# Minibinder design against a Paraburkholderia BON domain-containing protein

The target is a BON domain-containing protein from Paraburkholderia, possibly one domain of the full protein.

Target sequence: MASAAASAAVAPPLERKNWFNDPFFALSHTLPGCPLPLGPLMTRAQMEDDAHYRVERGTTCWLAHKCTKPNSYMYDQPIAEAIRAHFADSRQFDGTSLWITVQRRFVYAEGCAPASFDRQALRQQLEAIPDVEQVFIRVGTGVSAPAPYKTLAAPDRPTGADDAQ

The starting design is a helical minibinder of 71 residues: MAKGFTKRQRAILAALLSVAEEFLLDELREQAEEAYEKAPSLLKSAVNNLKKKHPKEYKQFQKYVKKYEKQ

Predicted complex (target, then binder):
């Protein structure tokens, strides 16, 4: 009876899922030691909060005849496919480990790259993909410093206000 | 694909998709997407299904329709 009534001392692991089936994929993963991004994984509480935000973002342009799809999530798979096609034969990611998440026309590039990697070129290429609304580049230099993006081991880590100096 | 949605039908489709996403109603989402892809005439069956199977969420759907028709 007590085990069914309350488990005040037990804190079960927070379940994280890709609730909205947001695209998440690697552009590269050739730099050892670069931690995998948390990406689209979220708790149920985060999903419920995000659902309201997604609804607010998702329909206005279509109702105003300013876009072609009635919900912003319907853009994400085509955006992901266009990103894959654009970079299909690119060697610009040699020596990097980089992942893409697409969420409601926002594109997140997260991972690790050498200092010589042209992050601004990547931003510009992603911004040019049709229907992309905004791009976030969260790419650390090397693998020795904490990642500038959330991971499963550090799901509350700040993502950094900028790419730092 | 027929893209001839009236203003009210656009609001209904948007509301169905909003409710389906908010409450993770996969069958409703598939029905709404089918109406978008094939014909607005499929919206009525999706709305009736929502009303019968998910009456609480149907109330939220009605609020979204009212909101979206004002735009």
């Amino acid at each position: 009876m007590a085990s069914a009534a309350a488990s005040a001392a037990v804190a079960p692991p927070l379940e994280r899922k890709n609730w909205f089936n947001d695209p998440f994929f690697a552009l590269s993963h050739t730099l050892p030691g670069c931690p995998l991004p948390l990406g689209p994984l979220m708790t149920r509480a985060q999903m419920e909060d995000d659902a309201h935000y997604r609804v607010e973002r998702g329909t206005t342009c279509w109702l105003a005849h300013k876009c072609t799809k009635p919900n912003s999530y319907m853009y994400d798979q085509p955006i992901a496919e266009a990103i894959r096609a654009h970079f299909a034969d690119s060697r610009q990611f040699d020596g990097t480990s980089l992942w893409i998440t697409v969420q409601r026309r926002f594109v997140y590039a997260e991972g690790c790259a050498p200092a010589s990697f042209d992050r601004q070129a990547l931003r510009q290429q992603l911004e040019a993909i049709p229907d992309v609304e905004q791009v976030f580049i969260r790419v650390g230099t090397g693998v020795s410093a904490p990642a500038p993006y959330k991971t499963l081991a550090a799901p509350d880590r700040p993502t950094g206000a900028d790419d730092a100096q | 694909m027929a893209k001839g949605f009236t203003k009210r039908q656009r609001a209904i489709l948007a509301a169905l998709l909003s409710v389906a996403e908010e409450f993770l109603l996969d069958e409703l989402r598939e029905q709404a997407e089918e109406a978008y892809e094939k014909a607005p005439s499929l919206l009525k069956s999706a709305v009736n299904n929502l009303k019968k199977k998910h009456p609480k969420e149907y109330k939220q759907f009605q609020k979204y329709v009212k909101k979206y028709e004002k735009q």

The target's site combines helical residues (R44, M47, E48, A51, R54, V55, E56, T59, T60, W62, L63, Y73 and M74) with loop residues (F20, H65 and C67 through N71). The starting binder meets it mainly with helix 1 and the loop that follows, along with Y36 in helix 2 and the C-terminal end of the chain.

All structures here are computed, and every statement about binding comes from a prediction of the interface, not from a measurement. Substitutions are always in the binder. Each candidate is built on and compared with the template, the best design so far.

1. R10→A with E33→P is predicted to bind more weakly than the starting design. In helix 1, R10 lies against target W62 and H65 and hydrogen-bonds to H65 and the W62 backbone, which alanine's methyl group cannot do. E33 only grazes target M74, but proline may distort helix 2. The candidate has no reliable docked structure, and either substitution could be responsible.

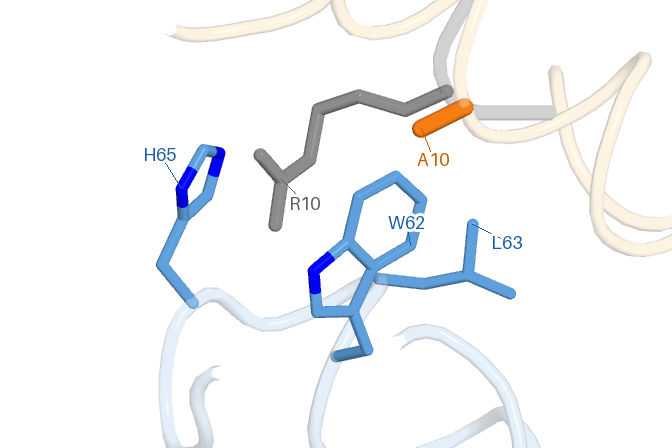
R10→A laid onto the template's pose near target W62, L63 and H65, with the old side chain gray, the new one orange and target residues blue. Dashes in these pictures mark polar contacts in a single prediction; a bond that most other predictions lack is treated as absent in the text.

2. R10→L with Y68→D ranks lower. Leucine keeps some of arginine's nonpolar length but none of its side-chain hydrogen bonding. In helix 4, aspartate puts a short, charged group where the Y68 ring rests on target T59 and L63. The new contacts cannot be assigned with confidence.

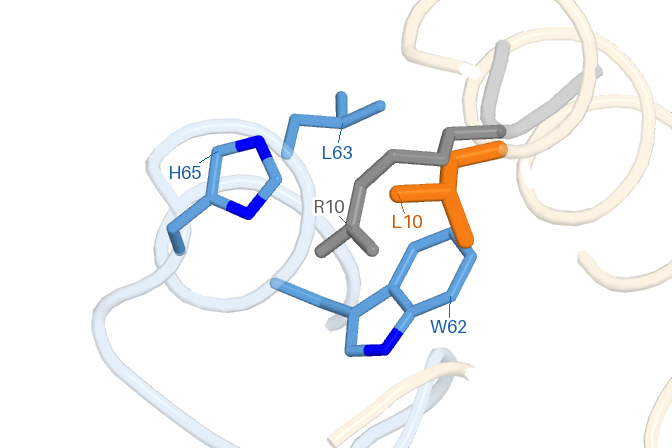
R10→L overlaid on the template's pose, with target W62, L63 and H65.

3. With R29→Y and Y68→W, predicted affinity decreases. R29, in helix 2, has no consistent target contact in the template. Tryptophan keeps position 68 aromatic, but its larger ring may fit poorly against target T59 and L63. The binder's placement is too uncertain to confirm this.

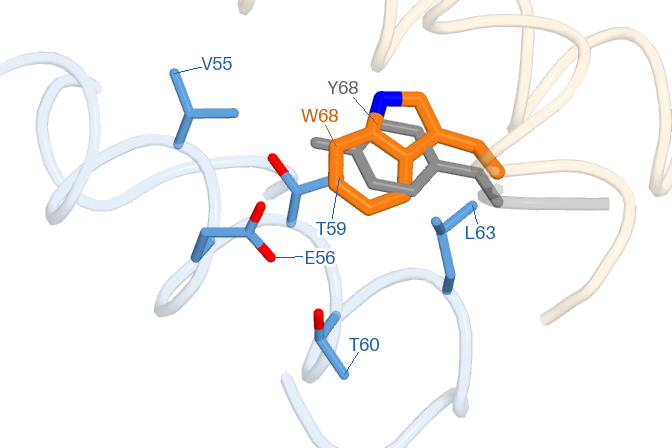
Y68→W beside target V55, E56, T59, T60 and L63.

4. L13→E with S18→M comes out behind in the prediction. Both lie in helix 1, L13 against target W62 and P70, and S18 against target V55. A carboxylate is a poor partner for those rings, and methionine needs more room than serine. Both explanations are tentative, since no clear binding mode emerges.

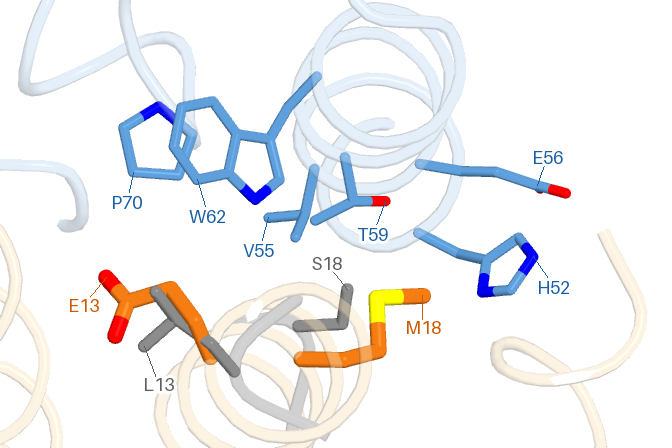
L13→E and S18→M among target H52, V55, E56, T59, W62 and P70.

5. The pair R10→W and L24→M is predicted to destabilize the complex. Tryptophan offers a broad surface but is unlikely to reproduce arginine's hydrogen bonds to target W62 and H65. Methionine replaces a branched loop residue that touches target W19, F20 and M47 with a more flexible one. The model does not settle on an arrangement.

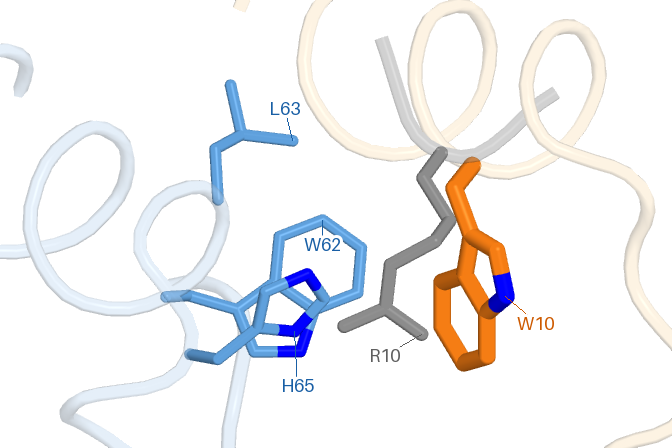
R10→W next to target W62, L63 and H65.

6. L17→F with E33→F ranks below the template. L17, in helix 1, leans on target P70, while E33 sits at the edge of target M74. Aromatic rings can pair well with proline and methionine, yet this candidate docks unreliably, perhaps because the added bulk does not fit.

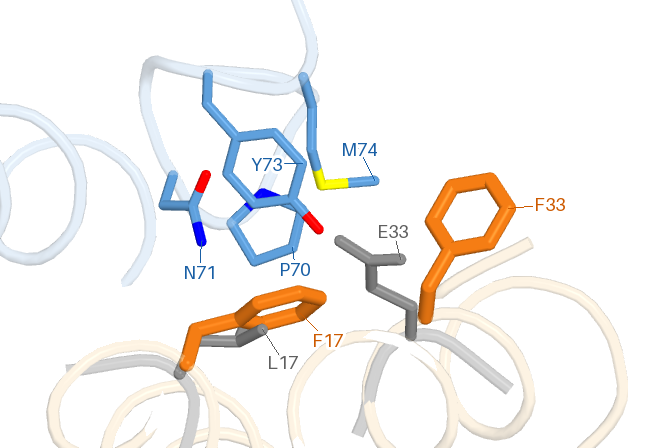
L17→F and E33→F with target P70, N71, Y73 and M74.

7. Combining L13→Y and A14→K lowers predicted affinity. Tyrosine enlarges the side chain facing target W62 and P70, and lysine puts a long, charged chain where a methyl group meets target T59. Crowding along helix 1 is plausible, though there is no dependable pose to show it. The starting design remains the template.

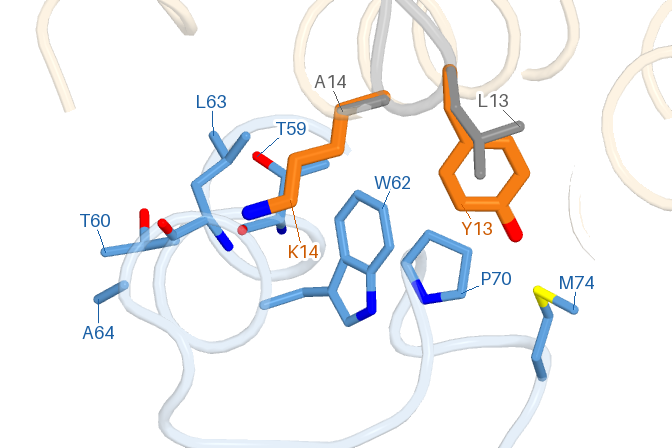
L13→Y and A14→K laid onto the template's pose, with target T59, T60, W62, L63, A64, P70 and M74.

8. E21→L with E37→K is predicted to bind much more tightly and becomes the template. In helix 1, E21 lies against target F20 and R54 without forming a salt bridge, and leucine keeps the R54 contact. It may suit the nonpolar stem of that arginine while avoiding the cost of burying a charge. Position 37, in helix 2, has no lasting target contact before or after, but its charge reversal could act indirectly, so the gain belongs to the pair.

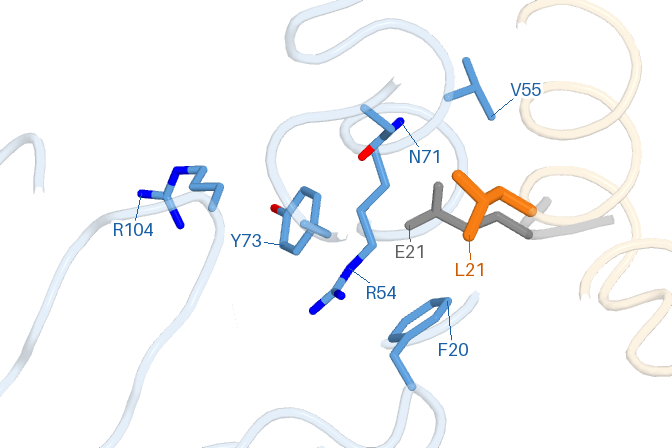
E21→L among target F20, R54, V55, N71, Y73 and R104.

9. L13→W with A14→V ranks far below the new template. Here L13 still meets target W62 and P70, and A14 now meets target L63. Both replacements are hydrophobic but larger, and the binder loses its defined placement. As in candidate 7, this stretch of helix 1 may have little room to spare.

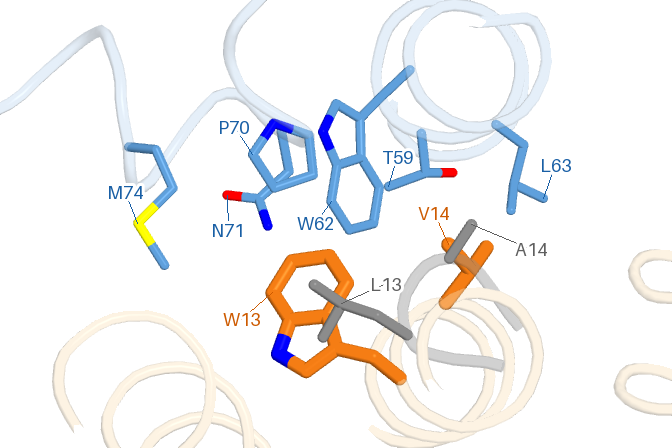
L13→W and A14→V with target T59, W62, L63, P70, N71 and M74.

10. Predicted affinity decreases sharply with Y36→E and Y64→L. Y36 nestles among target W62, K69, P70 and M74 and hydrogen-bonds to the backbone of target T68, whereas Y64, in helix 4, just brushes target V55. Glutamate can replace neither the ring surface nor the hydroxyl donor of Y36. That seems the larger loss, but it is not tested alone and no trustworthy complex results.

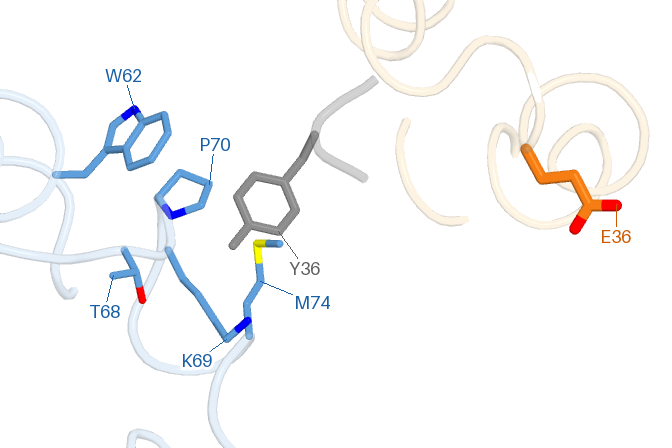
Y36→E overlaid on the template's pose, with target W62, T68, K69, P70 and M74.

11. S18→W with Y68→T comes out far behind in the prediction. Tryptophan brings a large ring to the spot where a small serine meets target V55, while threonine removes the ring covering target T59 and L63. The first may crowd the interface and the second leave a gap. Where the binder then sits is unresolved.

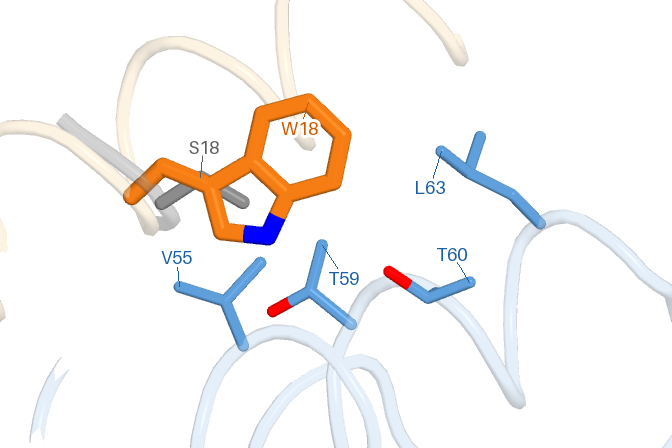
S18→W beside target V55, T59, T60 and L63.

12. L17→Q with L24→F is predicted to destabilize the complex considerably. Glutamine offers a polar amide to target P70 in place of leucine's hydrocarbon. Phenylalanine keeps position 24 nonpolar but changes the shape presented to target M47. The docking is too uncertain to tell which matters more.

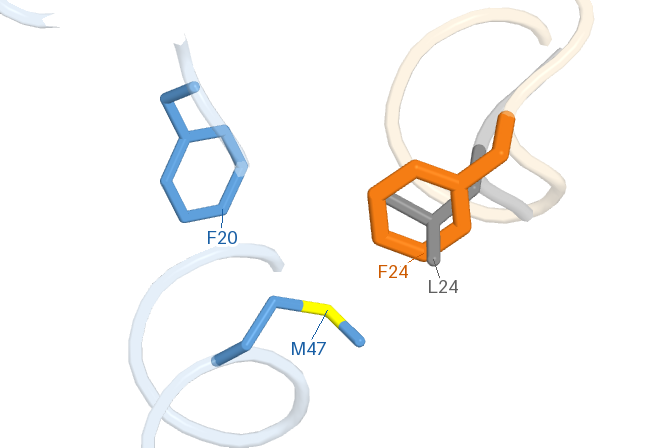
L24→F near target F20 and M47.

13. L24→G with Q71→L ranks much lower. Glycine removes the side chain that touches target M47 and probably loosens the binder's loop. Q71, the binder's last residue, only skims target L63, and the model gives no reliable view of leucine there.

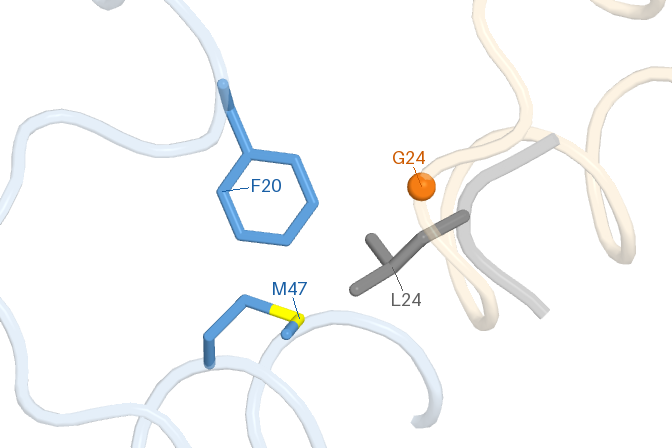
L24→G near target F20 and M47.

14. With L17→F and E22→A, the binder is predicted to bind far more weakly. F17 keeps the contact with target P70 and adds target N71. In helix 1, E22 grazes target A51 and V55, while alanine grazes only A51. Binder Y36 also loses its contact with target K69, hinting that the larger ring shifts its neighbors, but these modest changes do not explain so large a drop.

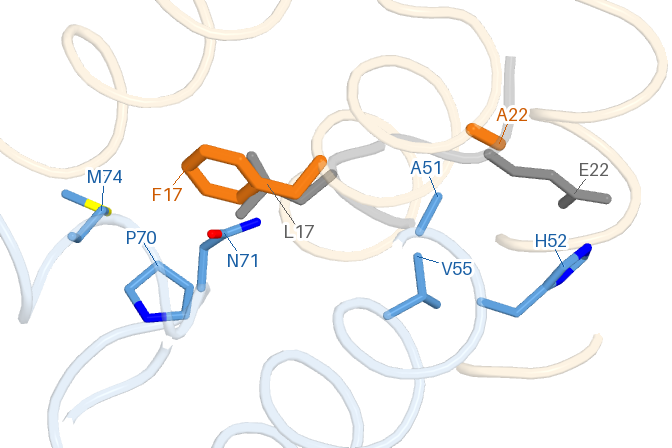
L17→F and E22→A with target A51, H52, V55, P70, N71 and M74.

15. A11→V with Q71→L ranks higher and is carried forward as the template. Position 11, in helix 1, touches target L63 lightly both before and after. Leucine at 71 turns a glancing contact with L63 into real packing, a natural match of nonpolar side chains, although binder S18 no longer packs against target V55. Better cover of L63 may explain the gain, but neither substitution is isolated. Q71→L also appears in candidate 13, which suggests that its partner substitution matters.

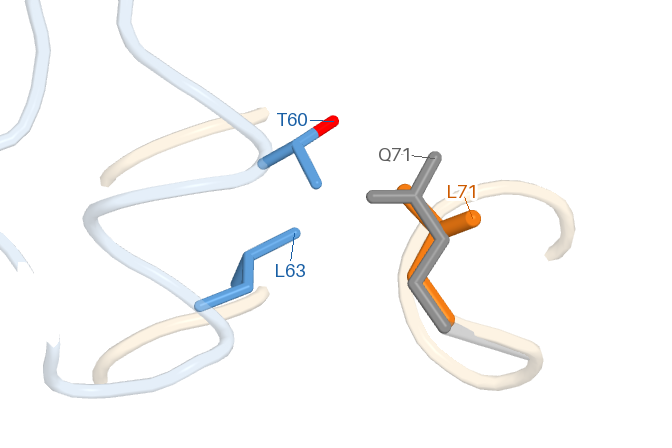
Q71→L beside target T60 and L63.

16. L21→N with Y68→H causes a large decrease in predicted affinity. In this template L21 fits against target R54, V55 and Y73, whereas the polar asparagine only brushes F20, A51, R54 and N71. Histidine keeps target T59 and L63 but loses tyrosine's contact with E56. Binder R29 and E33 both lose target Y73, including the E33 hydrogen bond. Renewed packing of S18 on target V55 and a hydrogen bond from Y36 to target K69 apparently do not compensate.

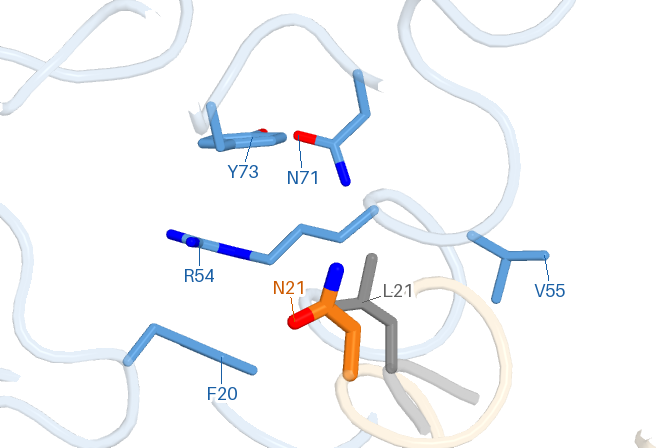
L21→N among target F20, R54, V55, N71 and Y73.

17. R10→T with E22→T falls far behind in the prediction. Threonine at 10 still touches target W62 but loses the hydrogen bonds to it and the contact with H65, probably for lack of reach. Position 22 stays peripheral. Binder A14 and S18 gain packing on target L63 and V55, respectively, but S18 loses its hydrogen bond to the V55 backbone and Y68 loses target E56.

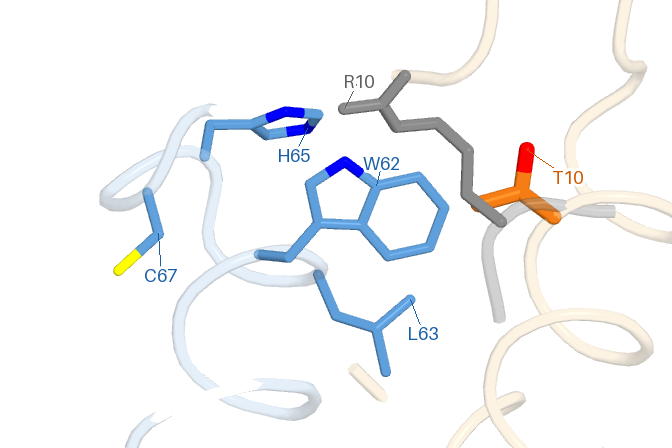
R10→T with target W62, L63, H65 and C67.

18. L21→I with Y68→K is predicted to bind much more weakly. Isoleucine keeps target R54 and V55 but trades Y73 for F20 and A51. Lysine keeps target T59 and L63 and hydrogen-bonds to T59, but loses E56. Binder S18 gains packing on target V55, and E33 gives up its packing and hydrogen bond with target Y73 for a contact with M74. As in candidate 16, losing Y73 and E56 may be costly, but the effects of the two substitutions cannot be separated.

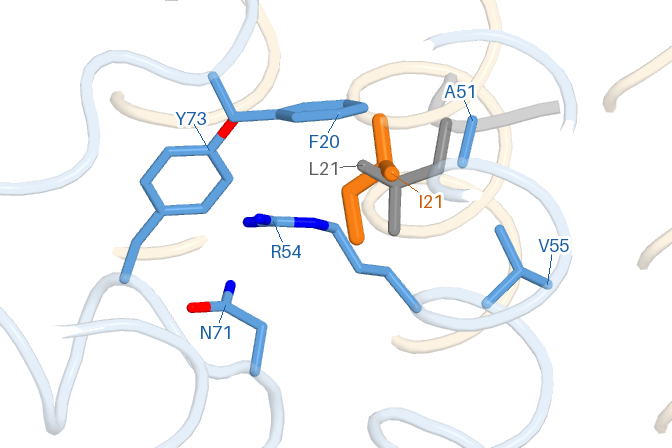
L21→I among target F20, A51, R54, V55, N71 and Y73.

The best design overall is candidate 15, carrying A11→V, E21→L, E37→K and Q71→L. It ranks far above the starting design, and its interface is predicted with confidence.

Final sequence: MAKGFTKRQRVILAALLSVALEFLLDELREQAEEAYKKAPSLLKSAVNNLKKKHPKEYKQFQKYVKKYEKL

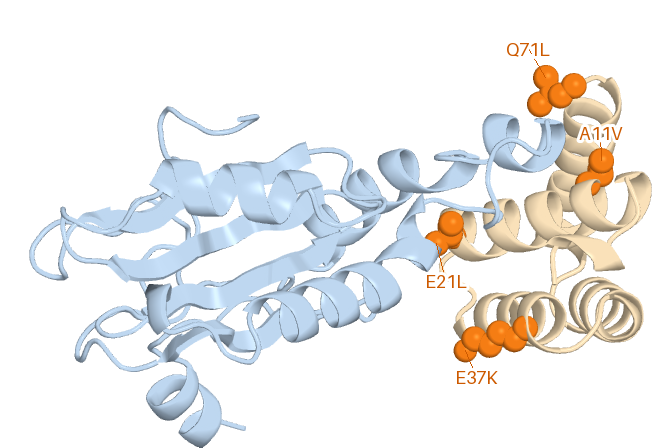
The final complex, with the target pale blue, the binder pale orange and side chains that differ from the start as orange spheres.

Because every candidate changes two positions, the preferences of single positions are inferences. Along helix 1 and its loop, the predictions favor leucines: L13 against target W62 and P70, L17 against P70 and Y73, L21 against R54, V55 and Y73, and L24 against F20 and M47. They also favor a long hydrogen-bond donor, R10, at target W62 and H65, and small residues at binder positions 14 and 18, where serine bonds to the backbone of target V55.

In helix 2, the favored design keeps Y36, whose ring sits among target W62, K69, P70 and M74 while its hydroxyl reaches the T68 backbone. Binder R29 and E33 engage target Y73. At the C-terminal end, binder Y64 rests on target V55, K67 forms a salt bridge with target E56, Y68 spans target E56, T59 and L63, and the nonpolar L71 also covers L63.

The predictions disfavor candidates that replace R10, Y36 or Y68, enlarge positions 13, 14, 17 or 18, or put polar groups in place of the interface leucines. Even candidates with methionine at 24 or isoleucine at 21 rank lower, so the modelled site appears to ask for a close fit in shape as well as nonpolar surface.